Researcher: The target is a thioredoxin-like fold domain-containing protein from a Candidatus Saccharibacteria bacterium, and the chain modelled may be just one domain of it. The binder is a nanobody of 113 residues. Both are numbered sequentially along the chains shown.

Target sequence: MKVIMLYRPDSEFARSSEQFVREFERRTGKAVEKINIDSPRGIELAQLYGVMSHPAFVATSDDGQFQKMWSGHPLPLIDELNAYADNKR

Starting nanobody: QVQLQESGGGLVQPGGSLRLSCAASGTTEPPFLMGWYRQAPGKERELVASIFIDGIAYYAESVEGRFTISRDNVKNTLYLQMNSLKPEDTAMYYCRDYFGTSWGQGTQVTVSS

A model of the two together, with the target as the first chain:
């Protein structure tokens, strides 16, 4: 399973969202891919998963099948997100 | 390990105010992201407000304008000022470190006439 974060890097919550991912990765050793929601890939993924609010955390299977989403607020707790994130090591 | 202890709950009349406190111990750094959650009987636990270490805060729509979250990074304490309390605010209130491993015991807030 994989976790991605769709967010807008120039938004008022961008810095806090980036720091959240950094802290999660530091504590767990697991990865969250940050994707600009306005990029071509971000637009495609937002449409595919029905993302209506940002930042959004989307958990998928390795083949991209939707599992869970945390859209907007609240941000996920570490143990909620950790259950879906996978090691890169 | 961060340990959390909530206090300041009680019984108040509608329109009243309470200030909740949460002392965080067992860490050398202030927690990066903290929040207040609440759980009413028969309902799921829900976010009330959260605050980053730099003071940027977020509020649930149902409490925005009435509640104020704050933190003291020197005392390692989280606060929730609750004004204009309503019966629907009745719940057990929990302090949470977003990167922590457990919930505290909570502090009960009861708003009834």

Which part of the target does the nanobody face?

Modeller: A mostly greasy patch with charged edges. One helix supplies Ser16, Gln19, Phe20, Glu23, Phe24 and Arg27; the loop before it adds Glu12 and Phe13. A second loop, His73 to Leu77, leads into Ile78 and Asp79. All three CDRs of the nanobody reach this surface. Every structure and every binding effect discussed here is a computer's prediction; nothing has been measured at the bench.

Researcher: The starting design is the current lead, then. In CDR3, what does replacing phenylalanine 99 with tyrosine do?

Modeller: It is predicted to be deleterious, so the lead stays. Phe99 sits against the target's Phe20, Glu23, Phe24, Arg27 and Ile78. Tyr99 gains a hydrogen bond to Glu23, and its backbone bonds to that of Asp79, but contact with Phe20 and Phe24 disappears. The added hydroxyl is probably a poor match for those two greasy rings.

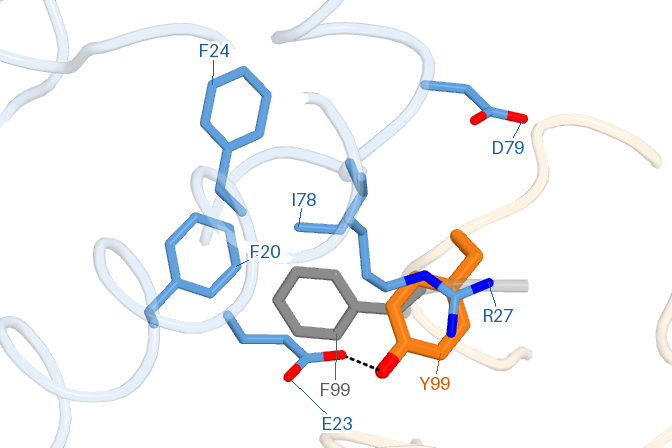
Phenylalanine 99 to tyrosine, with the old side chain in gray, the new one in orange and the target's Phe20, Glu23, Phe24, Arg27, Ile78 and Asp79 in blue. These views use one predicted model apiece and draw its polar contacts as dashes; the text follows the consensus of the predictions, so the two can differ.

Researcher: In CDR1, phenylalanine 32 to arginine?

Modeller: Predicted affinity falls, and the mutant is set aside. Phe32 rests on the target's Gln19 and Phe20; Arg32 loses both and only grazes Glu23. Opposite charges could attract there, but the model shows no salt bridge, and a charged side chain is likely a weak substitute for a greasy one beside Phe20.

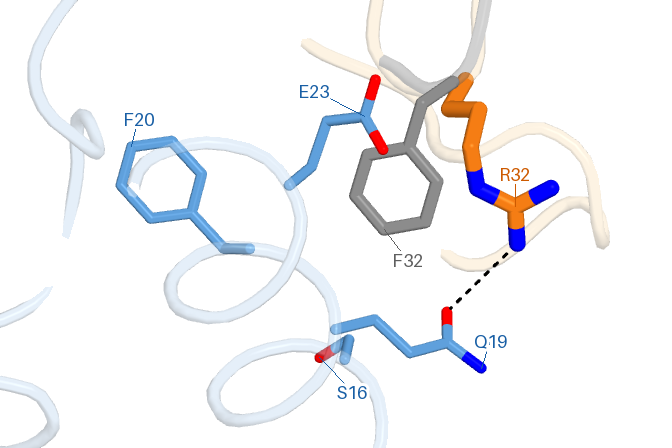
Phenylalanine 32 to arginine, near the target's Ser16, Gln19, Phe20 and Glu23.

Researcher: Back in CDR3, glycine 100 to serine?

Modeller: This replacement is predicted to be neutral, and the current lead is kept. Residue 100 has only marginal contact with the target's Ile78, before and after. A small polar side chain at the edge of the interface probably has little to gain or lose.

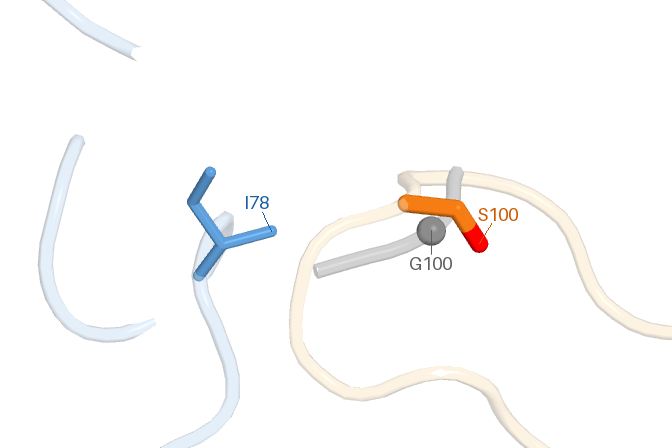
Glycine 100 to serine, near the target's Ile78.

Researcher: A double mutant next: tyrosine 98 to glycine with phenylalanine 99 to histidine, both in CDR3.

Modeller: The pair is far inferior by the computed score, and the lead is unchanged. Tyr98 touches the target's Leu75 and Leu77 and shares a backbone hydrogen bond with Ile78, while Phe99 covers the Phe20 and Phe24 region. The mutant's predicted pose is too uncertain to read new contacts from. Losing one aromatic side chain and making the other more polar probably strips out greasy contact, though the two effects can't be separated.

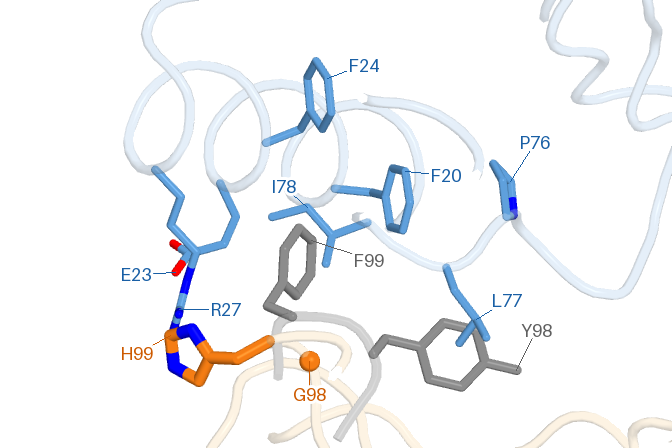
Tyrosine 98 to glycine and phenylalanine 99 to histidine, the mutant laid onto the earlier design's pose, with the target's Phe20, Glu23, Phe24, Arg27, Pro76, Leu77 and Ile78.

Researcher: Tyrosine 58 to asparagine, in CDR2?

Modeller: Predicted affinity decreases, so Tyr58 remains. It touches the target's Phe13 and His73; Asn58 keeps only His73. Elsewhere, the binder's Leu33 picks up Leu75, which doesn't make up the difference. Asparagine is smaller and has no aromatic ring, a plausible reason for the loss.

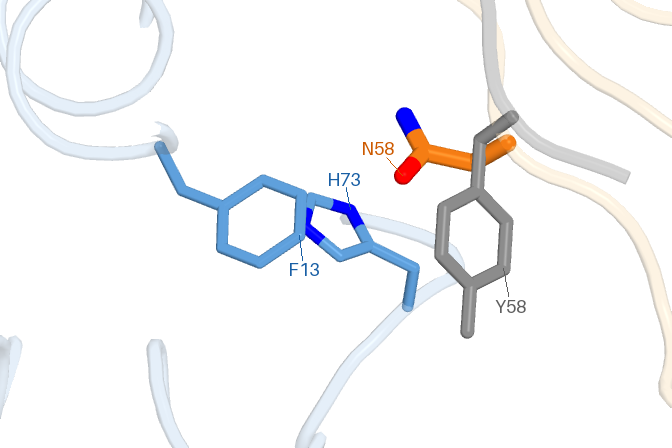
Tyrosine 58 to asparagine, near the target's Phe13 and His73.

Researcher: What about tyrosine 98 to tryptophan together with phenylalanine 99 to tyrosine?

Modeller: Predicted affinity hardly moves, and the pair is not carried forward. Trp98 now reaches the target's Phe20, Glu23, Phe24 and Ile78, keeping the backbone bond to Ile78. Tyr99 holds Ile78 and Arg27, with a hydrogen bond to the latter. Leu33 trades Phe20 for Leu75, and Leu47 gains His73. Since the tyrosine at 99 scores worse alone, the larger aromatic at 98 may be compensating.

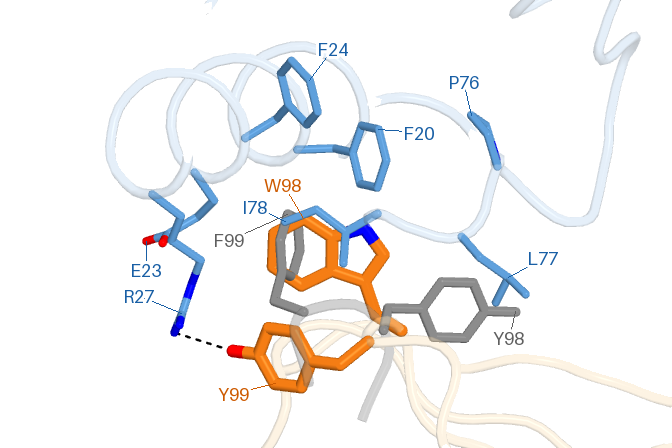
Tyrosine 98 to tryptophan and phenylalanine 99 to tyrosine, near the target's Phe20, Glu23, Phe24, Arg27, Pro76, Leu77 and Ile78.

Researcher: Phenylalanine 32 again, this time to leucine?

Modeller: Predicted affinity rises, and this mutant becomes the current lead. Leu32 keeps the target's Gln19 and swaps Phe20 for Glu23, while the binder's Tyr58 loses Phe13. That list offers no clear reason for a gain. It shows only that a smaller greasy side chain is tolerated here, where arginine is not.

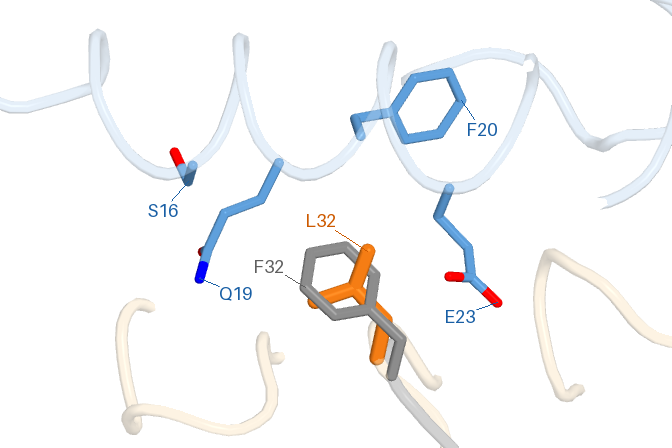
Phenylalanine 32 to leucine, near the target's Ser16, Gln19, Phe20 and Glu23.

Researcher: On that lead, tyrosine 98 to tryptophan alone?

Modeller: It is superior by the computed score and is now the current lead, carrying Leu32 and Trp98. In the previous lead, Tyr98 touches the target's Pro76 and Leu77. Trp98 covers Phe20, Leu75 and Leu77, and its side chain hydrogen-bonds to the backbone of Leu75; the backbone bond to Ile78 persists. The broader aromatic surface probably suits this greasy stretch.

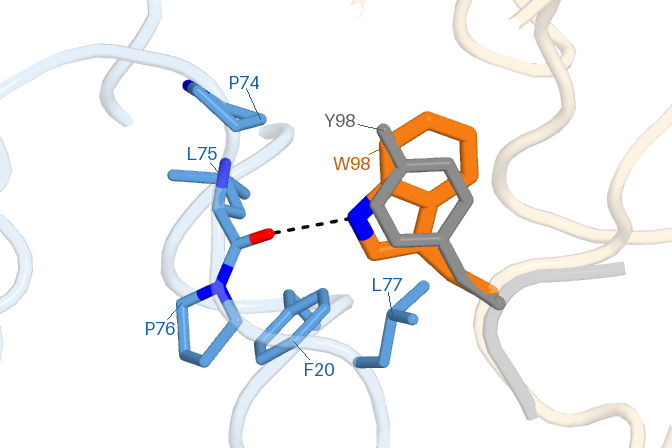
Tyrosine 98 to tryptophan, near the target's Phe20, Pro74, Leu75, Pro76 and Leu77.

Researcher: Two CDR2 replacements: phenylalanine 52 to glutamate and isoleucine 56 to valine.

Modeller: Predicted affinity drops sharply, and the lead holds. Phe52 lies on the target's Ser16 and Leu75, and Ile56 on Phe13. No trustworthy arrangement emerges for the mutant, so its contacts stay unknown. A negative charge in place of an aromatic ring is the more drastic change and may do most of the harm, but this pair can't prove it.

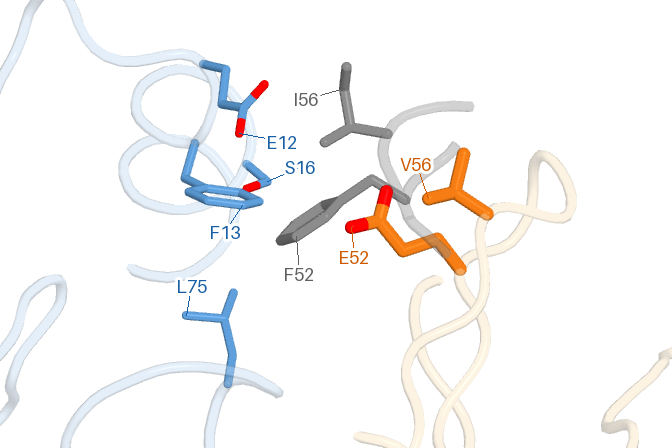
Phenylalanine 52 to glutamate and isoleucine 56 to valine, near the target's Glu12, Phe13, Ser16 and Leu75.

Researcher: Leucine 33 to phenylalanine in CDR1, with glycine 100 to proline in CDR3?

Modeller: Strongly deleterious, by prediction; neither is kept. Leu33 fits against the target's Phe20 and Leu75, whereas Gly100 has little contact to lose. The mutant's pose is again unreliable. Phenylalanine may be too bulky at 33, and proline may stiffen the loop at 100; the result doesn't say which matters.

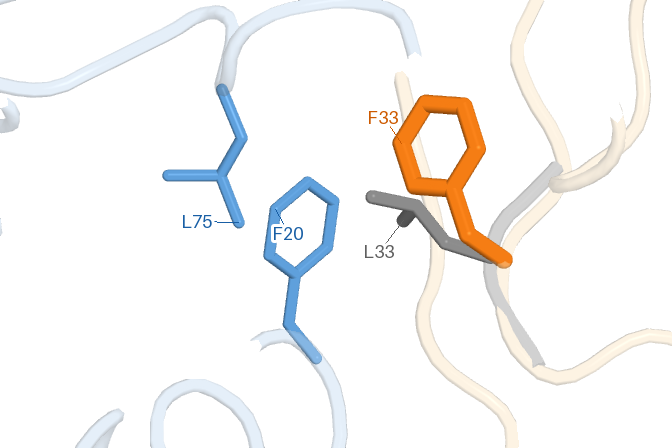
Leucine 33 to phenylalanine, the mutant laid onto the earlier design's pose, with the target's Phe20 and Leu75.

Researcher: Leucine 33 to tyrosine, paired with phenylalanine 99 to tyrosine?

Modeller: Far inferior by the computed score, leaving the lead in place. Tyr33 touches the target's Pro74 and Leu75, with a side-chain hydrogen bond to the Leu75 backbone, but gives up Phe20. Tyr99 keeps Arg27 and Ile78 and loses Phe20, Glu23 and Phe24. Trp98 shifts toward Glu23 and Ile78, losing its contact and hydrogen bond with Leu75. Two added hydroxyls probably weaken the greasy core, in shares unknown.

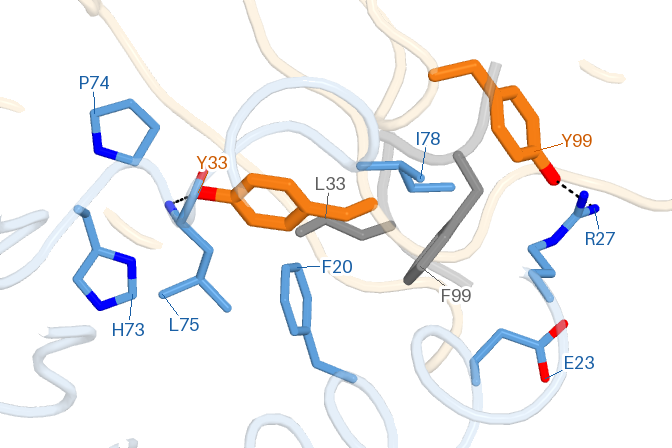
Leucine 33 to tyrosine and phenylalanine 99 to tyrosine, near the target's Phe20, Glu23, Arg27, His73, Pro74, Leu75 and Ile78.

Researcher: Leucine 33 to asparagine with arginine 96 to glutamate, the latter in CDR3?

Modeller: Predicted affinity falls steeply, and the mutant is dropped. Leu33 touches the target's Phe20 and Leu75; Arg96 lies along Leu77, and in the starting design it also forms a salt bridge with Asp79. The new pose can't be trusted. Glutamate would put like charges near each other at Asp79, a likely penalty, but polar asparagine may contribute too.

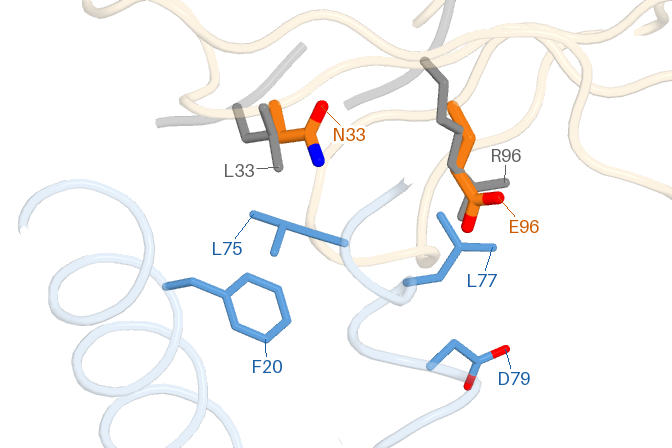
Leucine 33 to asparagine and arginine 96 to glutamate, near the target's Phe20, Leu75, Leu77 and Asp79.

Researcher: And arginine 96 to methionine by itself?

Modeller: Highly deleterious, according to the prediction, so Arg96 stays. Met96 still touches the target's Leu77, just as arginine does, so that contact can't account for the drop. What methionine lacks is positive charge, which probably matters with Asp79 close by, even though the current lead shows no definite salt bridge.

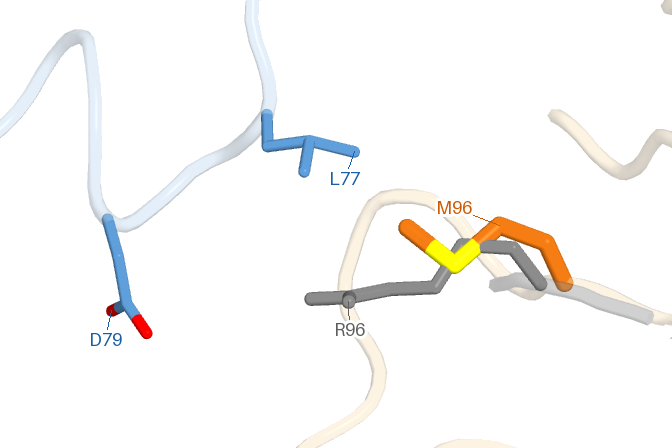
Arginine 96 to methionine, near the target's Leu77 and Asp79.

Researcher: Tyrosine 58 to leucine?

Modeller: Predicted affinity decreases, and tyrosine is retained. Oddly, Leu58 touches both the target's Phe13 and His73, where Tyr58 in this lead touches only His73. The contacts don't explain the loss. Leucine, like asparagine before it, lacks an aromatic ring, which may be what the position needs.

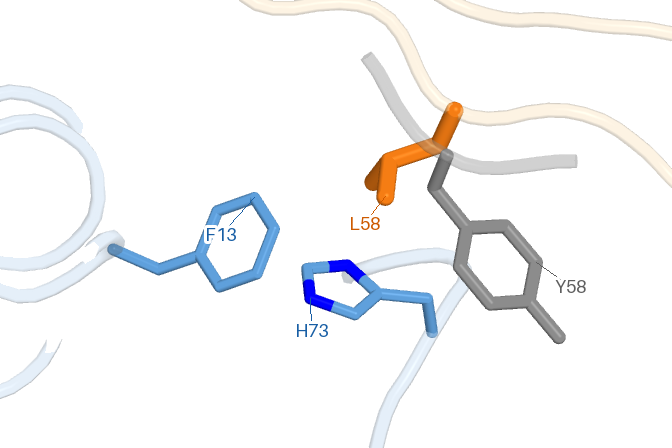
Tyrosine 58 to leucine, near the target's Phe13 and His73.

Researcher: Arginine 96 to leucine, together with tryptophan 98 to methionine?

Modeller: The double mutant is much inferior by the computed score; the lead survives. Arg96 lies on the target's Leu77, and Trp98 spans Phe20, Leu75 and Leu77 with its hydrogen bonds to Leu75 and Ile78. No dependable pose replaces this. Positive charge and a broad aromatic ring vanish together, so the blame can't be divided.

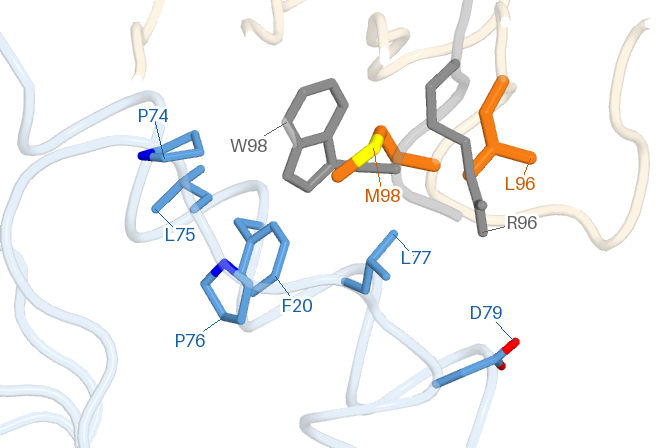
Arginine 96 to leucine and tryptophan 98 to methionine, near the target's Phe20, Pro74, Leu75, Pro76, Leu77 and Asp79.

Researcher: Tyrosine 58 to glutamate?

Modeller: Predicted affinity falls a long way, and Tyr58 is kept. The nanobody settles in a different pose. Glu58 leaves His73 for the target's Glu12, Phe13 and Arg15, with hydrogen bonds to Ser16 and to the backbones of Arg15 and Ser16. Those local bonds evidently don't rescue the prediction; a negative charge near Glu12 may be unwelcome.

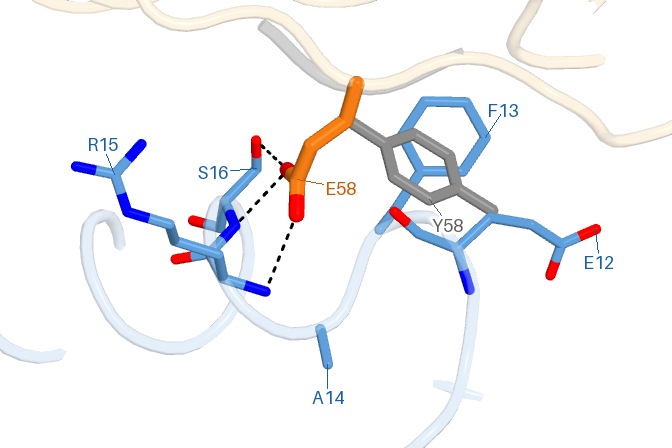
Tyrosine 58 to glutamate, the old binder laid onto the new pose, with the target's Glu12, Phe13, Ala14, Arg15 and Ser16.

Researcher: Isoleucine 56 to leucine, with arginine 96 to lysine?

Modeller: The pair is predicted to be beneficial, and both replacements enter the current lead. Leu56 keeps the target's Phe13 and adds Glu12, Lys96 still lies on Leu77, and the binder's Phe52 gains Phe13. Both changes are conservative: one greasy side chain for another, one positive charge for another. Which one helps is not resolved.

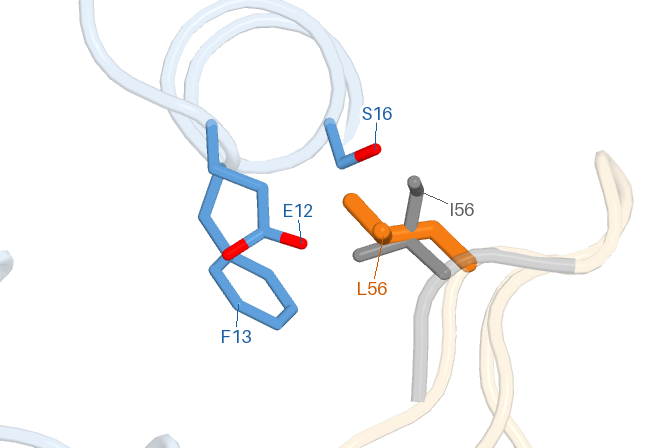
Isoleucine 56 to leucine, near the target's Glu12, Phe13 and Ser16.

Researcher: Leucine 33 to tyrosine, now with threonine 101 to valine in CDR3?

Modeller: Predicted affinity plunges, and the lead is unchanged. Tyr33 still touches the target's Phe20 and Leu75. Thr101's slight contact with Asp79 goes, Phe52 gains Leu75, and Trp98 exchanges Leu75 for Pro74. Such modest shifts don't explain so large a loss, and the two replacements can't be told apart.

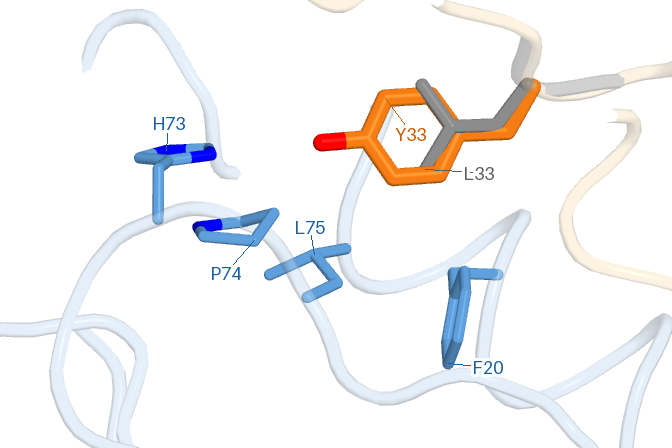
Leucine 33 to tyrosine, near the target's Phe20, His73, Pro74 and Leu75.

Researcher: Which design stands as the overall best?

Modeller: The one carrying leucine 32, leucine 56, lysine 96 and tryptophan 98. It is far superior to the starting design by the computed score, and its predicted interface is confident.

Final nanobody: QVQLQESGGGLVQPGGSLRLSCAASGTTEPPLLMGWYRQAPGKERELVASIFIDGLAYYAESVEGRFTISRDNVKNTLYLQMNSLKPEDTAMYYCKDWFGTSWGQGTQVTVSS

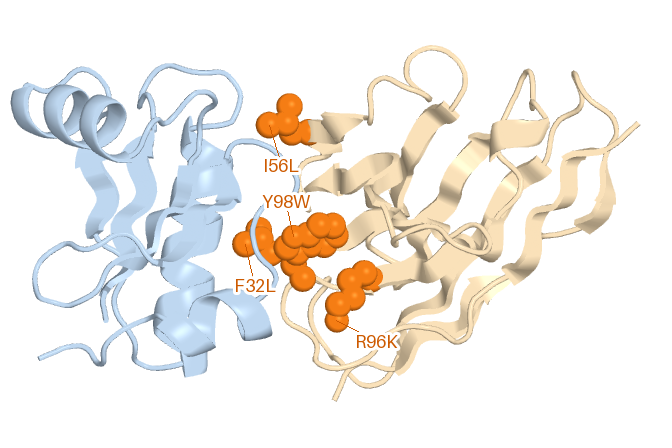
The whole final complex, with the target in pale blue, the binder in pale orange and the side chains that differ from the start as orange spheres.

Researcher: So what does this target want from a binder?

Modeller: The predictions favor a greasy, largely aromatic centre with a positive charge at its edge. At 99, phenylalanine fills the area around the target's Phe20 and Phe24; tyrosine alone is worse there. At 98, tryptophan beats tyrosine, covering Phe20, Leu75 and Leu77. At 32, leucine is favored over phenylalanine, and arginine is disfavored.

Position 58 favors tyrosine: asparagine, leucine and glutamate all score worse, glutamate by the most. Position 96 favors a positive charge near Asp79. Methionine alone is far worse, and lysine appears in a winning pair, though its own share is unknown.

Other lessons are softer. Leucine 33 sits well between Phe20 and Leu75, and every mutant that replaces it does badly, but always alongside a second change. Phenylalanine 52 and a greasy residue at 56 look worth keeping, on evidence from pairs only. Leu47 touches His73 and Pro74 but is never varied. Serine at 100 is neutral, so that position offers little leverage.

The things to avoid are charge or extra polarity in the greasy centre, and loss of the positive charge at 96. Counting contacts is not enough either: leucine 58 gains one and still scores worse.